# Nanobody mutations at the surface of a Microbacterium HMA domain

The nanobody covered one side of an HMA domain-containing protein from Microbacterium: a helix, the loop after it, and neighbouring β-strands. All structures and effects on binding described here, however plausible, were computed and not measured.

Target sequence: MGARGAVGTRTRRIMTQDLADIQLLRIDGMTCSHCEHSVTEALVALPEIAAVTADAAAGTARIEAVGALDLDRIDAAVTEAGYRLVR

Starting nanobody (VHH): DVQLQESGGGSVQAGGSLTLSCTASGLDSRNINTGWYRQAPGKERELIATIKRDGRTVYKDSVQGRFIITRDNTGDNTKSTVTLQMNRLKPEDTAVYYCNTFDIIRIKSTWGQGTRVTVSS

Co-folded model of the target and the binder:
Amino acid sequence: MGARGAVGTRTRRIMTQDLADIQLLRIDGMTCSHCEHSVTEALVALPEIAAVTADAAAGTARIEAVGALDLDRIDAAVTEAGYRLVR
Amino acid sequence: DVQLQESGGGSVQAGGSLTLSCTASGLDSRNINTGWYRQAPGKERELIATIKRDGRTVYKDSVQGRFIITRDNTGDNTKSTVTLQMNRLKPEDTAVYYCNTFDIIRIKSTWGQGTRVTVSS
Repeated sequence: MGARGAVGTRTRRIMTQDLADIQLLRIDGMTCSHCEHSVTEALVALPEIAAVTADAAAGTARIEAVGALDLDRIDAAVTEAGYRLVR
Repeated sequence: DVQLQESGGGSVQAGGSLTLSCTASGLDSRNINTGWYRQAPGKERELIATIKRDGRTVYKDSVQGRFIITRDNTGDNTKSTVTLQMNRLKPEDTAVYYCNTFDIIRIKSTWGQGTRVTVSS
């Protein structure tokens, strides 16, 4: 519950919309900044993905997309780039 | 440094049209995806349309067929003008609209300040 630890006050959070357009992906194999560019290029090539922020130190990529993410397509793109999506 | 200016917001009756403009400079437009986001009162900001650096466009279902995103190719790659033509506007389209440029080489986003659109019944 992290930042949403307010108990018993505004019980209705906007739950249906909280994280709809942003996903944080875990990606193994990124070791440096050129890996970040490779992952970014691979993911941003997918039509629905507008922006990607890859962080090699954290092993993550933040995705901004139109609509829901297709994890199978993302997995394929990451794999082709030489990395591994943690599912 | 990227300089980004949005314009074209305002008030319109339902069924009307508006055109939003996003003018950016200090960039290499060949490396830029541009997205239009909107945030309605009480809602999360949502990405509704994007034009990719290769010219492909993608739309959220709620605006598909009514909104058209285009990029002006002037031959000056240091500038980018992207428009959002909004047709058959509905009260549900009332929101602050934001332009975002994402540089795929620098891995950097730049955001506009927002332009308000109000659609009256």

Residues were numbered sequentially along each chain, not by an antibody scheme. On the target, the site included the helix from Ser33 to Ala45, the loop from Leu46 to Ile49, and the strand segments Ala50 to Thr53 and Glu64 to Val66. Each step made one mutation in the incumbent, the best nanobody up to that point.

## 1. N33D

N33D, in CDR1, was predicted to be severely damaging and was not kept. Binder Asn33 had hydrogen-bonded to the backbone of target Ala50, whereas aspartate only grazed target Val44, Ile49 and Ala50. The two side chains are similar in shape, so the likely cause was the exchange of a neutral hydrogen-bond donor for a charged group that can only accept.

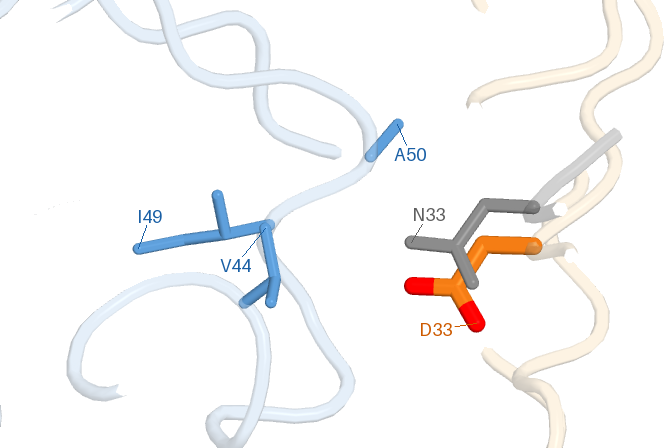
N33D, with the old side chain in gray, the new one in orange, and target Val44, Ile49 and Ala50 in blue. These views use one predicted model apiece and draw its polar contacts as dashes; the text follows the consensus of the predictions, so the two can differ.

## 2. I105V

The CDR3 mutation I105V was predicted to be tolerated, without benefit, and the incumbent stood. Both side chains made only glancing contact with target His37, so the missing carbon had probably contributed little.

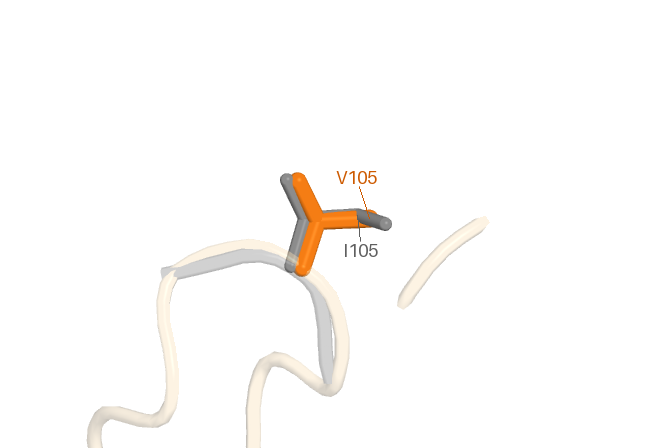
I105V, with the old binder overlaid on the new pose and no target residue near enough to draw.

## 3. K52L

K52L, in CDR2, was expected to reduce affinity greatly. Binder Lys52 had hydrogen-bonded to the backbone of target Val44, Leu46 and Ile49, where the helix ran into the loop. Leucine merely rested against target Pro47, and new packing elsewhere did not compensate. Carbonyls exposed at the end of a helix suit an ammonium group, which probably explained the preference. Lysine was retained.

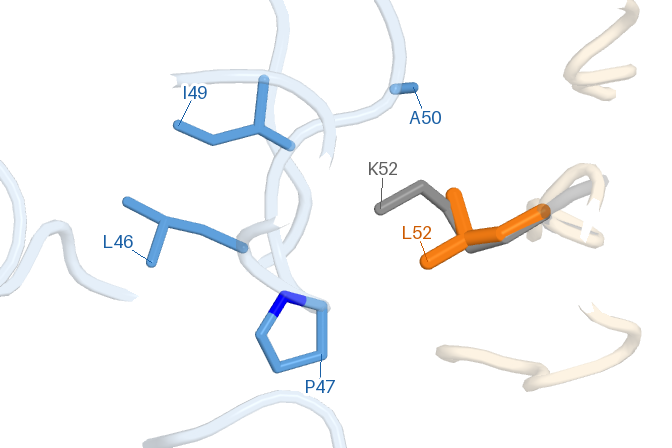
K52L beside target Leu46, Pro47, Ile49 and Ala50, with the old binder overlaid on the new pose.

## 4. V58F

Lower affinity was expected from V58F, also in CDR2, and valine stayed. Binder Val58 had fitted against target Pro47, Glu48 and Val66, but phenylalanine kept only the Pro47 contact. The ring was presumably too bulky to sit against loop and strand together.

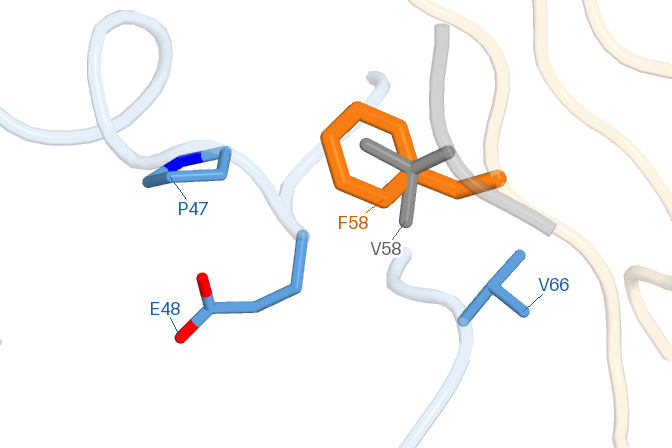
V58F with target Pro47, Glu48 and Val66.

## 5. F102S

In CDR3, F102S was predicted to be highly damaging and was discarded. Binder Phe102 had spanned target Thr40 and Val44 on the helix and Ala51 and Val52 on the strand. With serine, the nanobody could not be placed reliably. A small polar side chain probably left this largely nonpolar patch uncovered.

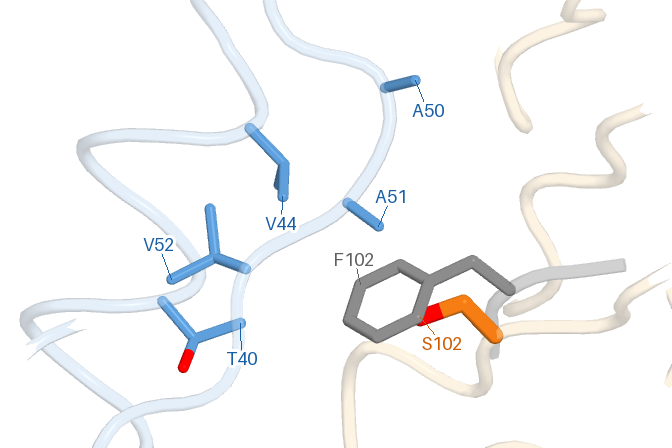
F102S with target Thr40, Val44, Ala50, Ala51 and Val52.

## 6. I104F

I104F, further along CDR3, was expected to reduce affinity, so isoleucine remained. Both residues lay against target Val44, and the contacts did not explain the difference.

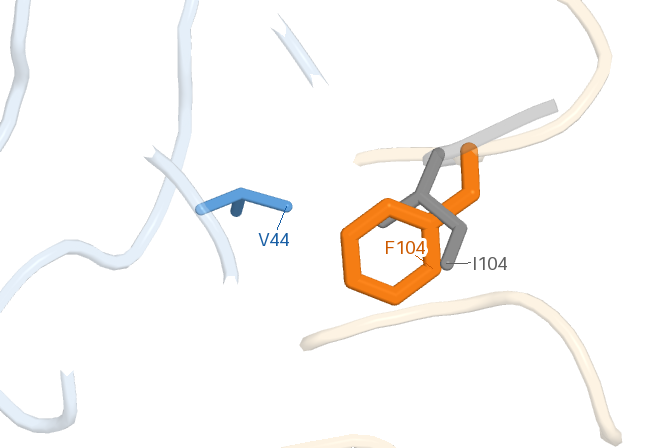
I104F beside target Val44, with the old binder overlaid on the new pose.

## 7. D28T

The CDR1 mutation D28T was expected to enhance affinity, and this variant became the incumbent. Neither residue touched the target consistently, but binder Arg53 gained a salt bridge to target Glu41 on the helix. The benefit therefore appeared indirect: removing a negative charge may have freed the arginine or eased the approach to an acidic surface.

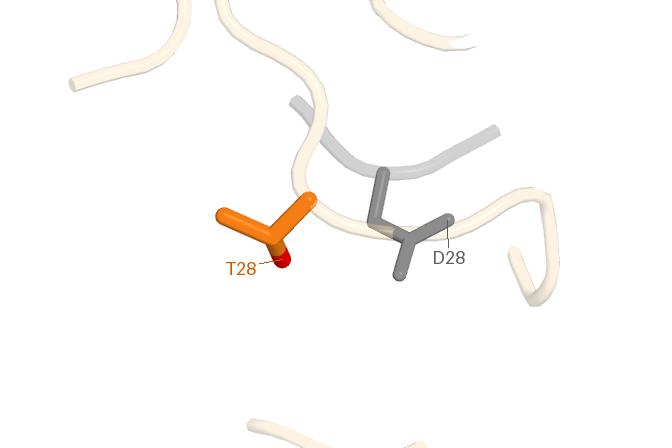
D28T, with no target residue near enough to draw.

## 8. V58G

V58G was predicted to be damaging and was not adopted. In the incumbent, binder Val58 lay against target Pro47 and Val66, whereas glycine scarcely reached Val66. The pose shifted, and although binder Tyr37 gained packing against target Glu64, binder Lys52 lost a backbone hydrogen bond to target Pro47. The Arg53 salt bridge also disappeared, as did packing of binder Ile107 against target Glu36. Together with V58F, this suggested that a compact hydrophobic side chain helped seat the nanobody.

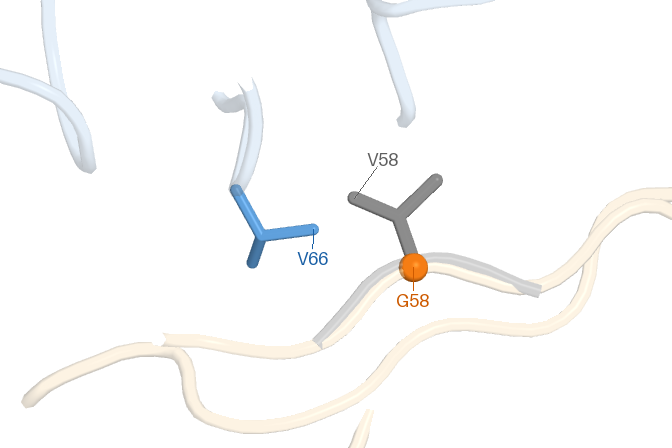
V58G beside target Val66, with the old binder overlaid on the new pose.

## 9. I107R

I107R, in CDR3, was predicted to be advantageous and was carried forward. Like isoleucine, arginine lay along target Glu36, His37 and Thr40, and it added a salt bridge to Glu36. Elsewhere, binder Thr50 gained packing against target Val66, while binder Arg56 lost a hydrogen bond to the backbone of target Ala45. A long side chain with a positive tip plausibly suited this part of the helix, although the gain could not be assigned to the salt bridge alone.

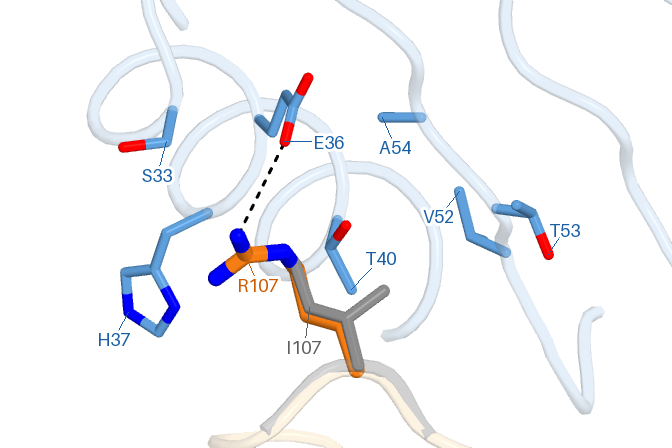
I107R with nearby target residues, including Glu36, His37 and Thr40.

## 10. N33L

A large reduction in affinity was expected from N33L, and asparagine was kept. The incumbent's hydrogen bond from binder Asn33 to the backbone of target Ala50 was impossible for leucine, and no dependable pose emerged. As with aspartate, similar size was not enough, which pointed to a need for the amide itself.

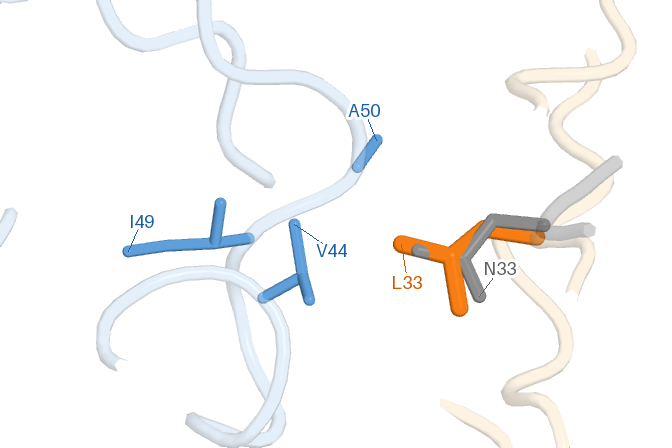
N33L with target Val44, Ile49 and Ala50.

## 11. F102P

F102P was predicted to be severely damaging and was dropped. The incumbent's Phe102 covered target Thr40, Ala51 and Val52, whereas the placement of the proline variant was uncertain. Proline removed the aromatic surface and may also have distorted the CDR3 backbone.

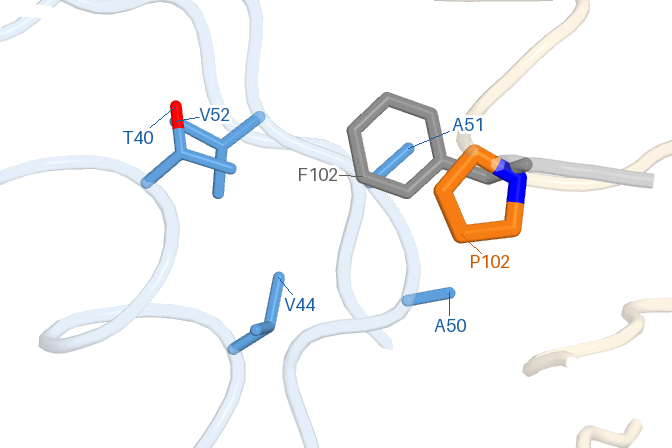
F102P overlaid on the earlier design's pose, with target Thr40, Val44, Ala50, Ala51 and Val52.

## 12. R107K

R107K was expected to reduce affinity, leaving arginine in place. Lysine still lay against target Glu36 and Thr40, but it lost the contact with target His37 and the salt bridge to Glu36. Positive charge alone was apparently insufficient to reproduce the fit of the longer arginine with its flat guanidinium group.

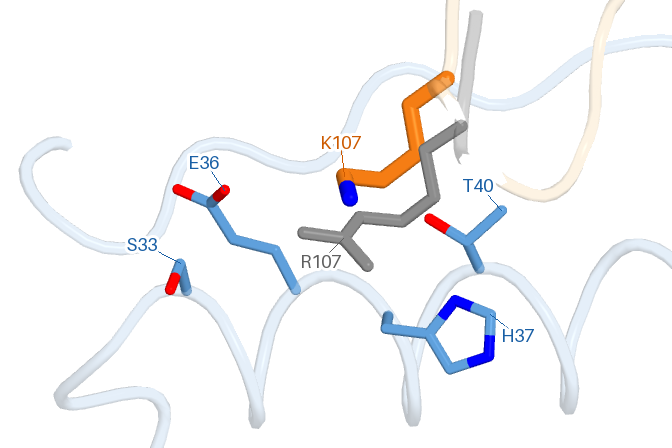
R107K with target Ser33, Glu36, His37 and Thr40.

## 13. F102W

For F102W, the prediction was a sharp reduction in affinity, and phenylalanine stayed. Tryptophan kept the contacts with target Thr40, Ala51 and Val52 and also reached Val44. However, the pose moved, binder Ile104 lost its own contact with target Val44, and binder Lys52 lost its hydrogen bond to the backbone of target Pro47. The larger ring seemed to fit only at the expense of other interactions.

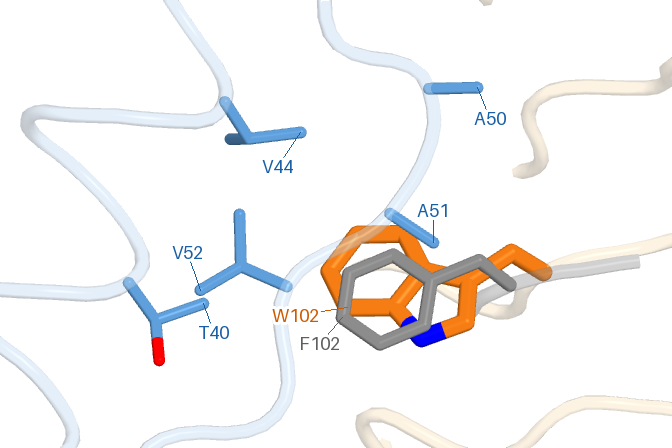
F102W with target Thr40, Val44, Ala50, Ala51 and Val52.

## 14. S109I

Enhanced affinity was expected from S109I, late in CDR3, and the mutation joined the incumbent. Serine had only brushed target Ala51, whereas isoleucine packed against it. The branched hydrocarbon probably extended the nonpolar cover that binder Phe102 gave this strand.

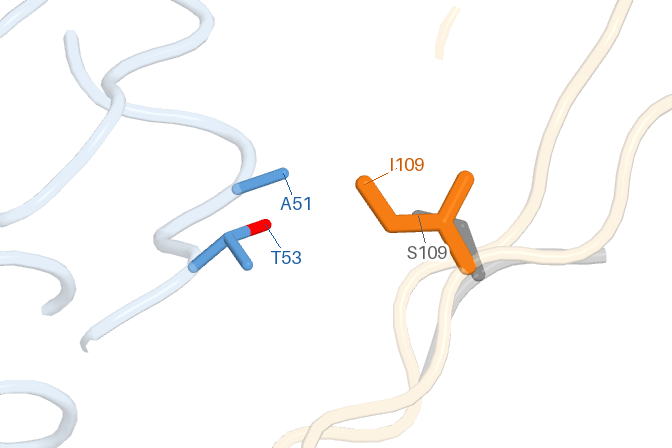
S109I with target Ala51 and Thr53.

## 15. I109W

I109W was predicted to be highly damaging, and isoleucine was retained. Binder Ile109 had rested against target Ala51, but the tryptophan variant gave no trustworthy model of the complex. If serine was too small and polar for this position, the indole was probably too large.

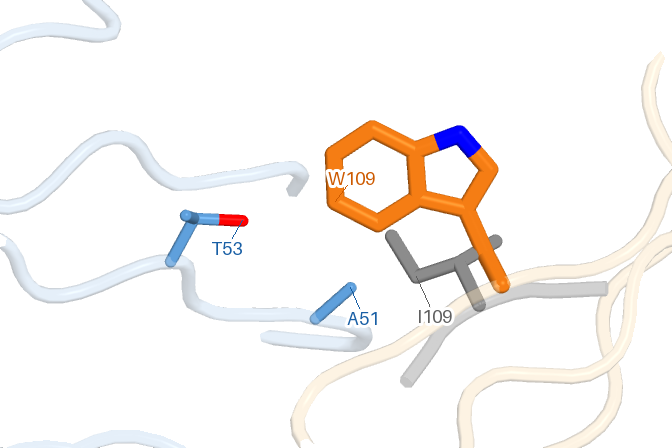
I109W with target Ala51 and Thr53.

## 16. Y59F

In CDR2, Y59F was expected to leave affinity essentially unchanged, and the incumbent stood. Either ring lay at the margin of the interface, just skimming target Val66, so the tyrosine hydroxyl appeared to matter little.

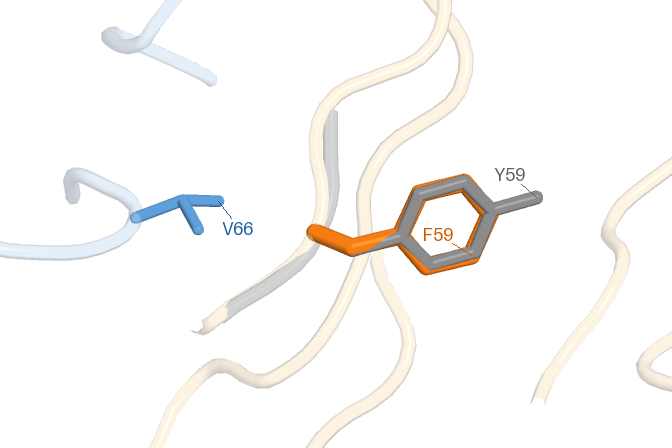
Y59F with target Val66.

## 17. I104F

I104F, now made alongside D28T, I107R and S109I, was predicted to be severely damaging and was again discarded. Binder Ile104 had lain against target Val44, but phenylalanine met target Glu48, Ala50 and Val66 in a different pose. These contacts reflected a repositioned nanobody rather than additions to the existing interface. Both tests favored isoleucine, perhaps because a rigid ring fitted less well beside the helix.

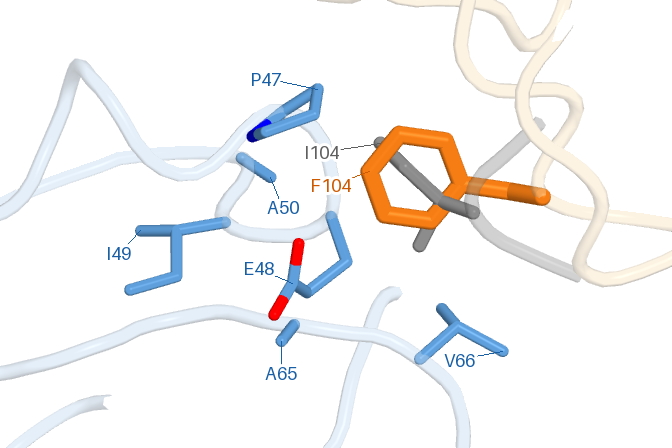
I104F with target residues including Glu48, Ala50 and Val66, and the old binder overlaid on the new pose.

## 18. F102M

F102M was expected to reduce affinity and was not kept. Where phenylalanine had covered target Thr40, Ala51 and Val52, methionine retained only Ala51. The penalty was milder than for serine, proline or tryptophan, suggesting that a flexible hydrophobic chain of similar volume could partly replace the ring.

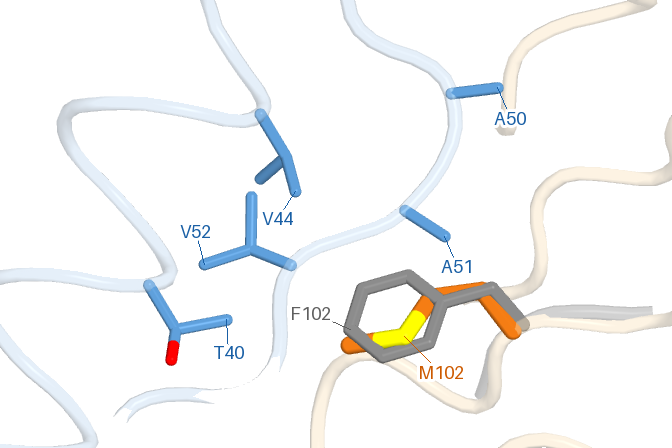
F102M with target Thr40, Val44, Ala50, Ala51 and Val52.

## 19. R107A

R107A was predicted to be tolerated, but it offered no advantage and arginine remained. Alanine gave up the salt bridge and the packing along target Glu36, His37 and Thr40, making only faint contact with target Val52. Binder Tyr37 meanwhile gained packing against target Glu64. The contacts did not readily explain why alanine matched arginine when lysine had not, although only the alanine variant carried Ile109. In this background, at least, the salt bridge appeared dispensable.

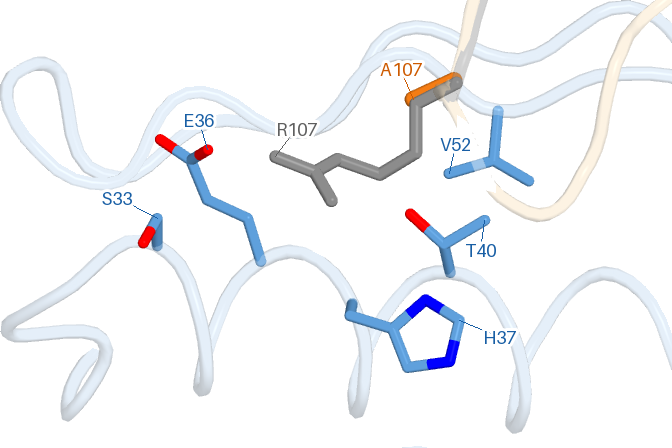
R107A with target Ser33, Glu36, His37, Thr40 and Val52.

## The final design

The best design combined D28T, I107R and S109I. Together these mutations were expected to enhance affinity greatly over the starting nanobody, and the interface was modelled with confidence.

Final sequence: DVQLQESGGGSVQAGGSLTLSCTASGLTSRNINTGWYRQAPGKERELIATIKRDGRTVYKDSVQGRFIITRDNTGDNTKSTVTLQMNRLKPEDTAVYYCNTFDIIRRKITWGQGTRVTVSS

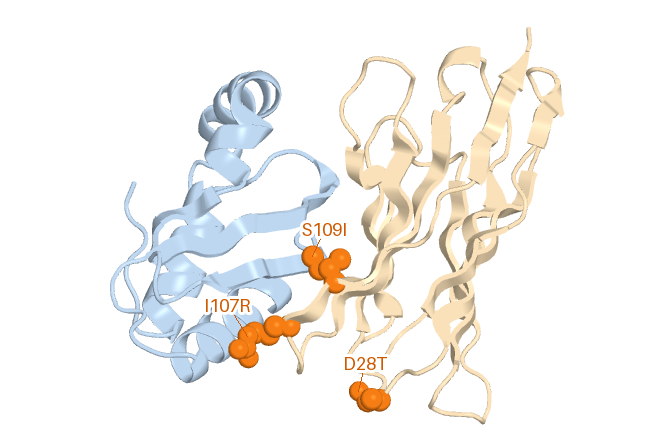
The final complex, with the target in pale blue, the binder in pale orange, and side chains that differ from the start as orange spheres.

## What the predictions favored for this target

The predictions favored hydrogen-bond donors directed at the target's exposed backbone. Binder Asn33 engaged target Ala50, and binder Lys52 engaged target Val44, Leu46, Pro47 and Ile49. Leucine at either binder position, or aspartate at 33, was predicted to be severely damaging.

Around these polar anchors, hydrophobic side chains of closely matched size were preferred. Binder Phe102 bridged the target's helix and strand and outperformed every replacement tried. Branched aliphatic residues did best nearby: binder Val58 against target Pro47 and Val66, binder Ile104 against target Val44, and binder Ile109 against target Ala51. Larger aromatic residues were disfavored at all four positions, as were glycine at 58, serine at 102 or 109, and proline at 102.

Toward the acidic helix, the preferences were less strict. Threonine was favored over aspartate at binder position 28, possibly through the salt bridge from binder Arg53 to target Glu41. At binder position 107, arginine did better than isoleucine or lysine, yet alanine did about as well, so a modelled salt bridge was not proof of a contribution. Conservative mutations at the peripheral binder positions 59 and 105 made little difference. The framework contacts, from binder Tyr37 to target Glu64 and from binder Leu47 to target Ala65 and Val66, were not tested by mutation.

Overall, the predictions favored preserving the backbone hydrogen bonds and the central phenylalanine, covering the adjacent nonpolar surface with valine or isoleucine, and avoiding extra aromatic bulk.